# Side-chain substitutions in a minibinder against archaeal FpoC

The binder covered a surface of the archaeal protein FpoC made up of several strands, a helical segment rich in aromatic and acidic residues, and neighbouring loops with exposed hydrophobic side chains.

Target sequence: MAEISEKPTVEEISTLLRNKFSDKLKVTGTATRRVFVKVEKDAIHPVCEYIHNILSFEHATSIMGNDMKDHMEVIYHLSNYYSGVIIELTTDLPLDDLHVRSVSDIWGGGNWHERETHELFGIVFDGHPKLERLLTPDSYEFYPFRKSYKLRGQE

Starting binder, 86 residues: MEELKELYKELKEFENEVINDDDDDNFFKKFDKYYELKKKYRDLFYKYLKELKESGGNKGFKKELLEYLIKFYLLFKIIWDEIYRN

A model of the two together, with the target as the first chain:
Amino acid sequence: MAEISEKPTVEEISTLLRNKFSDKLKVTGTATRRVFVKVEKDAIHPVCEYIHNILSFEHATSIMGNDMKDHMEVIYHLSNYYSGVIIELTTDLPLDDLHVRSVSDIWGGGNWHERETHELFGIVFDGHPKLERLLTPDSYEFYPFRKSYKLRGQE
Amino acid sequence: MEELKELYKELKEFENEVINDDDDDNFFKKFDKYYELKKKYRDLFYKYLKELKESGGNKGFKKELLEYLIKFYLLFKIIWDEIYRN
């Protein structure tokens, strides 16, 4: 097993991620306390598992959506409070397949973030234990932050 | 919805603190407060979802909650971007 520093640096984290997941992920940048990572959607769960279990990132601060018109982005902010490092993971979802595996089994806080993002963008987090609309039944709904839809009164 | 209104006001005040604070030594303090406010918002929103369900899905109450969901999402995103601008 690889030995991990008790307080891994941004560069150590970047190297570990590149080495473990080279075909599935690209470290796209770093800053003083941040690692920016693009991950293929089918690798989100095993990458997140590694980040939590091996790199000790105990908090999912947010999970967000972003409508890029020709695809959807999902953005994860993951933190290791002890080392002070934050990883920003992004993954692209094609508009005809707005699915990505839930990480709510990894971080309990992800439960709310995924429900919120589902409500606003219509992104489906597969395996989420209670992925239903917060405000309205699943069978009818518009998604306020999709570019193809305008909220009443938002103009 | 008085509690959501007060929390939104608190979050706006925090936004101003973050905008006016260029000291990188305060990064974790800002991050901790951001996380605390997100958890507070989650808990409060779930409370009102329960009240909405118990009210039989009152249309005006539901519309007001959706407006807050949108407002909070956008404001948290702005604050996050400001915390990480450096």

All structures and outcomes described here were computed, and none was measured.

In the starting model, binder helix 2 ran from target Arg33 and Tyr81 to Trp112 and Leu135. Helix 3 returned past target Leu120 and Phe145 towards Arg34. Each candidate carried substitutions in the binder and was compared with the reference, the best design up to that point.

## Phe27 to Trp, Phe28 to Glu and Tyr84 to Asp

With these three substitutions, predicted affinity was lower. In helix 2, Trp27 and Glu28 lost the phenylalanines' contacts with target Arg33 and Gly84, respectively. Asp84, in the terminal loop, formed a salt bridge with target Arg34 but gave up Ile86. The new charge pair apparently did not offset the lost aromatic packing.

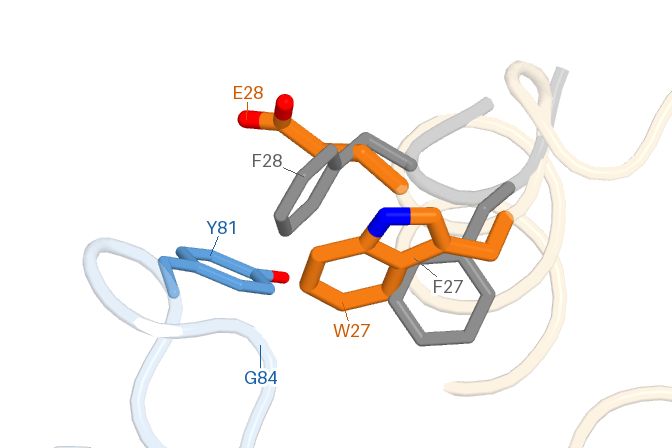
Phe28 to Glu and Phe27 to Trp near target Tyr81 and Gly84, with old side chains (gray) overlaid on the new pose, new ones in orange and target residues in blue. In every panel, a dashed line is a polar contact in that particular model; the text counts only contacts that most of the models share.

## Phe28 to Arg

Arginine at position 28 was predicted to be beneficial. Whereas phenylalanine had rested on target Gly84, arginine lay against Tyr81 and hydrogen-bonded to the backbone of Tyr81 and Tyr82. A long hydrogen-bond donor probably suited this loop's exposed carbonyls. The candidate became the reference.

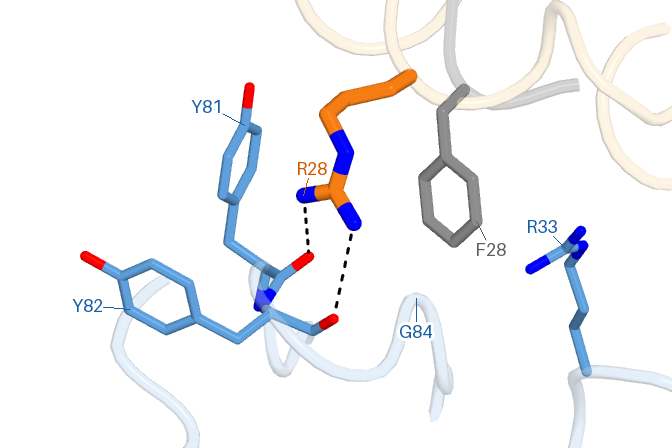
Phe28 to Arg with target Arg33, Tyr81, Tyr82 and Gly84.

## Phe31 to His and Lys38 to Arg

This helix 2 pair was predicted to be neutral and was not retained. His31 exchanged packing against target His59, Thr61, Ser79 and Tyr81 for a hydrogen bond to Ser79. Arg38 traded hydrogen bonds to target Thr61 and Ser62 for contact with His113 and a salt bridge to Glu116. Gains and losses may have cancelled.

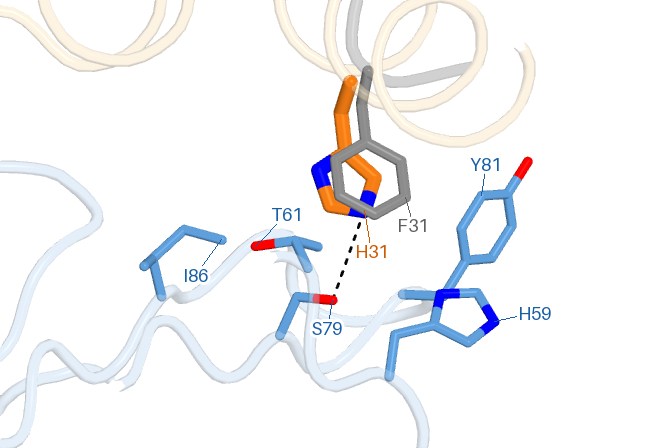
Phe31 to His with target His59, Thr61, Ser79 and Tyr81.

## Leu52 to Ala and Ile70 to Phe

The candidate with Ala52 and Phe70 ranked far lower. Phe70, in helix 3, kept target Phe145 but lost Pro144. Leu52 had only grazed target Leu135, yet contacts also disappeared elsewhere, from binder Tyr41 and Leu69 to target Trp112 and from binder Lys62 to target Leu135. This suggested that the helices had shifted.

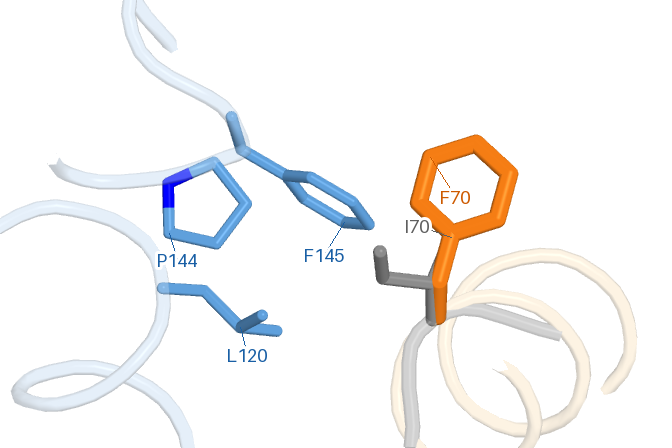
Ile70 to Phe with target Leu120, Pro144 and Phe145.

## Lys38 to His

Histidine at position 38 left predicted affinity essentially unchanged, and the reference stood. The lysine's hydrogen bonds to target Thr61 and Ser62 gave way to marginal contact with Trp112 and His113, so those bonds appeared dispensable.

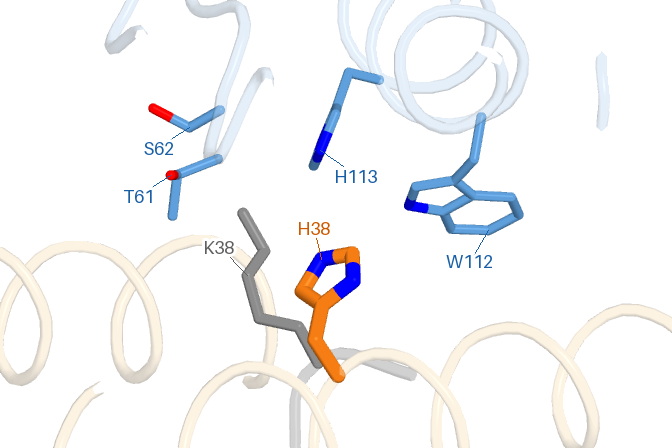
Lys38 to His with target Thr61, Ser62, Trp112 and His113.

## Phe27 to Trp, Lys38 to His and Ile70 to Met

With Trp27, His38 and Met70 together, the modelled interaction got stronger, and all three were carried forward. The larger ring at 27 added target Tyr81 to its contacts with Arg33 and Gly84, while Met70 preserved those with target Pro144 and Phe145. His38 again lay at the fringe. Because it had been neutral alone, the gain plausibly involved Trp27 or Met70, although neither was isolated.

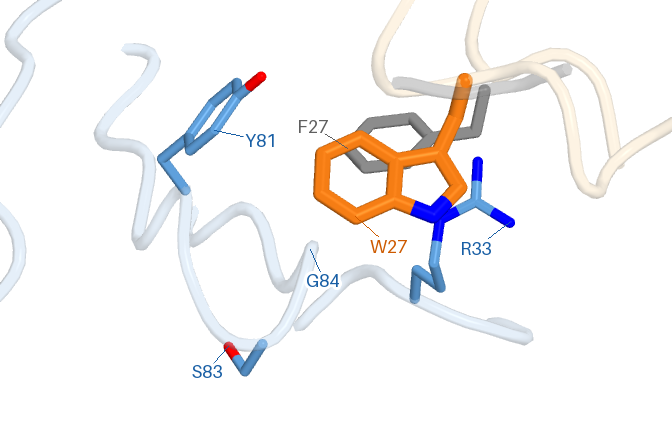
Phe27 to Trp with target Arg33, Tyr81, Ser83 and Gly84.

## Arg42 to Asn and Leu52 to Val

These helix 2 substitutions made the candidate less likely to bind, by the model. Asn42 stayed against target Trp112 and added a hydrogen bond to it, while Val52 lost touch with target Leu135. Binder Tyr41, Lys62 and Leu69 shed the same contacts as in the Ala52 candidate, hinting that Leu52 supported the helical arrangement.

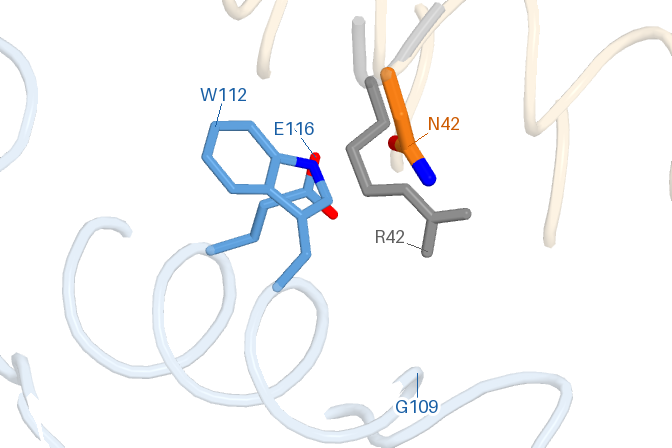
Arg42 to Asn with target Gly109, Trp112 and Glu116.

## Leu49 to Pro, Lys59 to Glu and Asn86 to Val

This combination was predicted to be strongly deleterious. Pro49 retained target Leu134 but lost Leu135, Glu59 lost a faint contact with target Asp138, and terminal Val86 lacked the backbone hydrogen bond to target Thr32. Distortion of helix 2 by proline was a plausible cause, though not separable from the other changes.

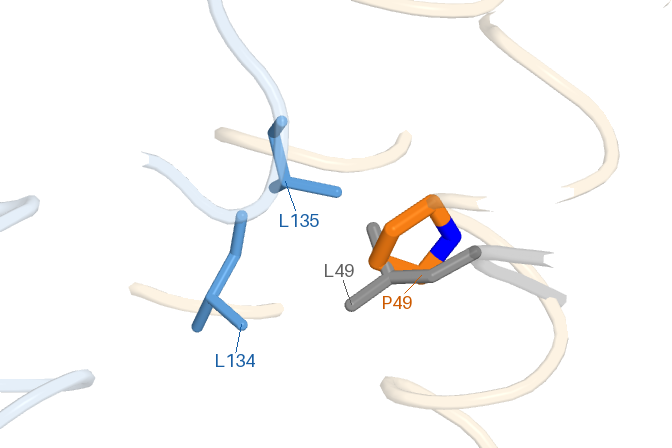
Leu49 to Pro with target Leu134 and Leu135.

## Phe31 to Leu

Leucine at position 31 lowered predicted affinity. The phenyl ring had covered target His59, Thr61, Ser79 and Tyr81, whereas leucine only brushed Tyr81. Binder Tyr35 gained hydrogen bonds to target Thr61 and Ser79, apparently without compensating. A flat ring seemed to fit this patch better than a branched chain.

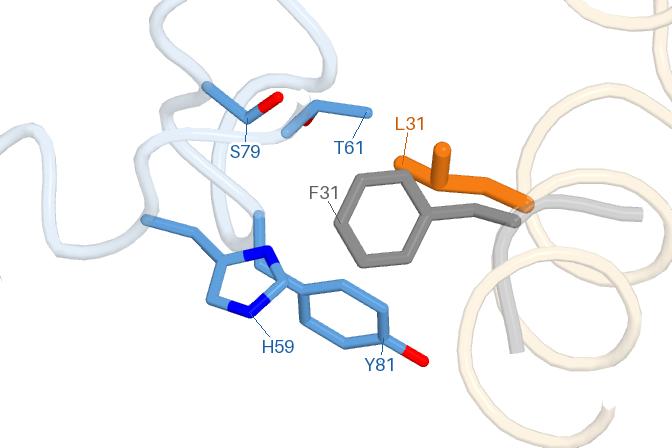
Phe31 to Leu with target His59, Thr61, Ser79 and Tyr81.

## Trp80 to Ser

The Ser80 candidate ranked level with the reference and was not kept. Tryptophan, late in helix 3, had lain against target Thr61, His77 and Ile86, while serine only hydrogen-bonded to His77. The bulk seemed unnecessary, perhaps because binder Tyr34 took up contact with target Thr61.

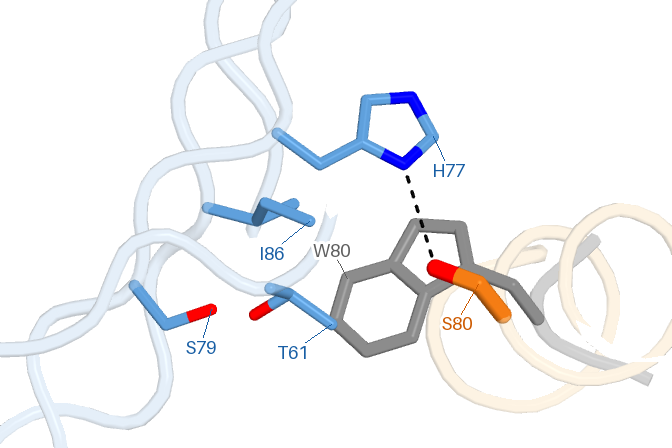
Trp80 to Ser with target Thr61, His77, Ser79 and Ile86.

## Phe31 to Leu and Tyr73 to Phe

With Leu31 and Phe73, the modelled interaction got weaker. Leu31 made no stable target contact. Phe73, in helix 3, remained among target Met64, Glu116, Leu120, Phe121 and Phe145 but could not hydrogen-bond to the Gly65 backbone. Since Leu31 alone had also ranked lower, the hydroxyl's contribution remained uncertain.

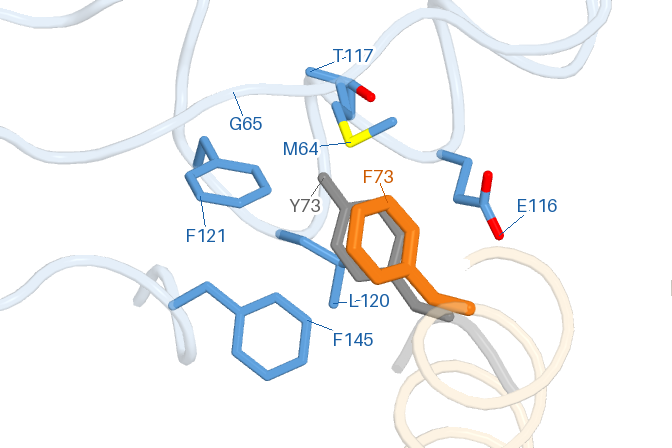
Tyr73 to Phe with target Met64, Gly65, Glu116, Leu120, Phe121 and Phe145.

## Lys59 to Phe

Phenylalanine at position 59 was predicted to be neutral and was not adopted. The helix 3 lysine had scarcely reached target Asp138, and the ring found no lasting partner, consistent with a peripheral position.

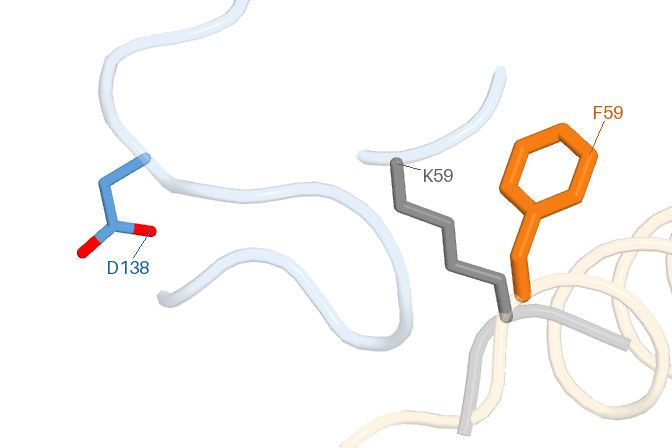
Lys59 to Phe with target Asp138.

## Trp27 to Leu, Tyr41 to Leu and Tyr84 to Phe

Predicted affinity was much lower after these three substitutions. Leu27 lost target Tyr81 and only skimmed Arg33 and Gly84, and Leu41 no longer reached target Trp112. Phe84 kept target Arg34 and Ile86 but lost Arg33. Reducing aromatic coverage at several sites probably compounded the cost.

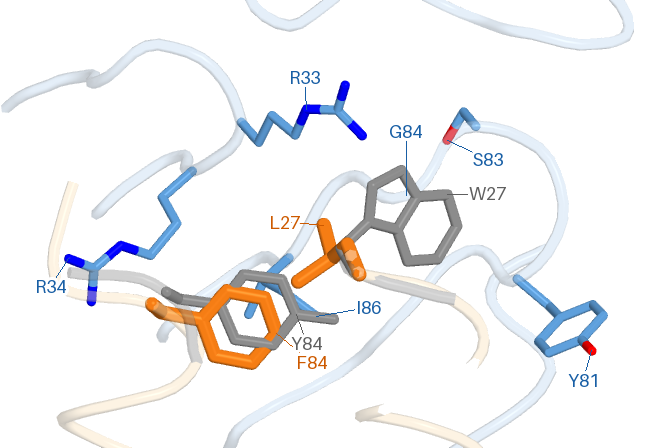
Tyr84 to Phe and Trp27 to Leu with target Arg33, Arg34, Tyr81, Gly84 and Ile86.

## Leu69 to Arg

Arginine at position 69 was predicted to be deleterious. The helix 3 leucine had nestled among target Trp112, Glu116, Glu119, Leu120 and Leu134. Arginine formed salt bridges with both glutamates but lost the hydrophobic partners, which suggested that nonpolar packing mattered more here than charge pairing.

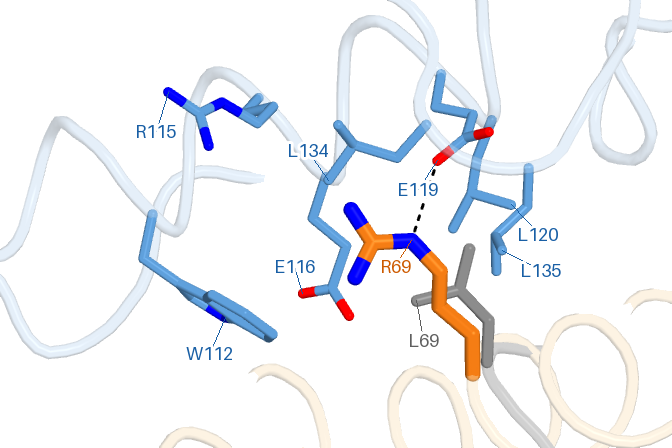
Leu69 to Arg with target Trp112, Glu116, Glu119, Leu120 and Leu134.

## Trp80 to Arg and Tyr84 to Trp

The candidate with Arg80 and Trp84 was more likely to bind, by the model, and became the reference. Arg80 kept target Thr61, left His77 and Ile86, and hydrogen-bonded to Ser62. Trp84 preserved the tyrosine's contacts with target Arg33, Arg34 and Ile86, adding Thr61 and a hydrogen bond to the target Gly84 backbone. The pair may have shared this strand surface more effectively, and neither could be credited alone.

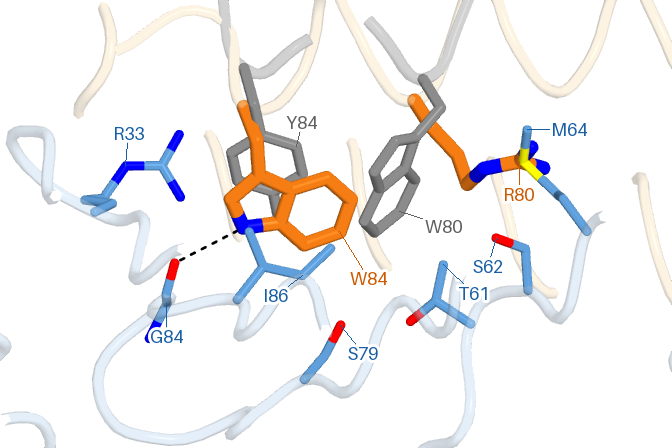
Tyr84 to Trp and Trp80 to Arg with target Arg33, Thr61, Ser62, Gly84 and Ile86.

## Phe31 to Glu and Tyr35 to Phe

This helix 2 pair ranked lower. Glu31 lost target His59 and Tyr81 and barely reached Ser79. Phe35 settled against target His59 and Thr61, where tyrosine had only grazed His59, but binder Trp27 and Trp84 both lost contacts. The result was again consistent with a preference for a ring at 31.

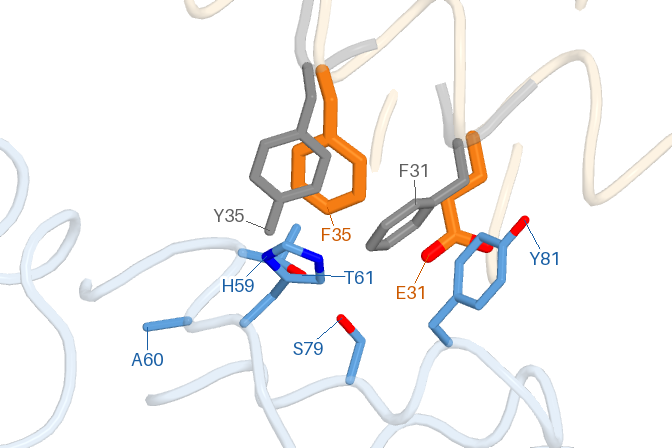
Phe31 to Glu and Tyr35 to Phe with target His59, Thr61, Ser79 and Tyr81.

## Tyr41 to Met and Tyr73 to Ile

With Met41 and Ile73, the modelled interaction got much weaker. Met41 still met target Trp112, but Ile73 lost target Phe121 and the hydrogen bond to the Gly65 backbone. Binder Phe45 and Leu69 also lost contacts. The shorter, branched residue probably underfilled the pocket, although Met41 may have contributed.

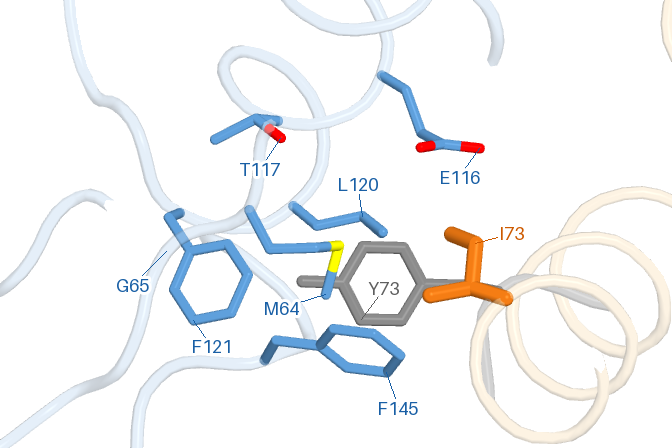
Tyr73 to Ile with target Met64, Gly65, Leu120, Phe121 and Phe145.

## The final design and the target's preferences

The best design was the one completed by Arg80 and Trp84, and it also carried Trp27, Arg28, His38 and Met70. It ranked far higher than the start, with a confidently predicted interface.

Final binder: MEELKELYKELKEFENEVINDDDDDNWRKKFDKYYELHKKYRDLFYKYLKELKESGGNKGFKKELLEYLMKFYLLFKIIRDEIWRN

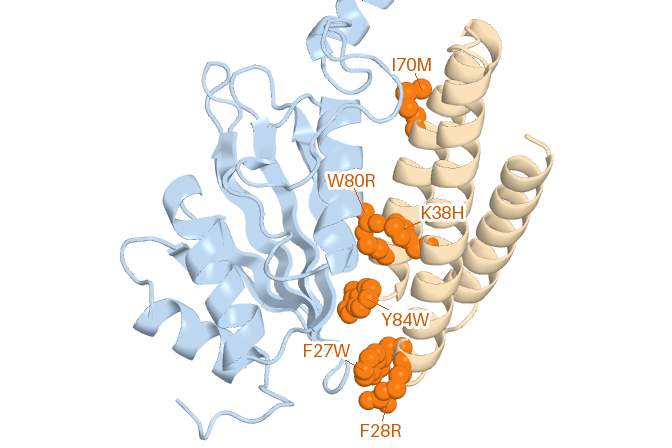
The final complex, with the target in pale blue, the binder in pale orange and side chains that differ from the start as orange spheres.

The predictions favored a hydrophobic core, with binder Tyr41, Phe45, Leu49 and Leu69 covering the target patch around Trp112, Leu134 and Leu135. Beside it, binder Tyr73 filled the pocket between target Met64 and Phe121, and Met70 met target Pro144 and Phe145. Around target Arg33 and Tyr81, the model favored large aromatics at binder positions 27 and 84, a ring at 31 and arginine at 28 to reach the loop backbone. Binder positions 38, 59 and 80 were more tolerant.

The predictions argued against trading hydrophobic packing for salt bridges, most directly at binder position 69, and against leucine at 31. On the less direct evidence of combined substitutions, they also disfavored proline within helix 2, shortening Leu52, and replacing the aromatics at 27, 41 or 73 with aliphatic side chains.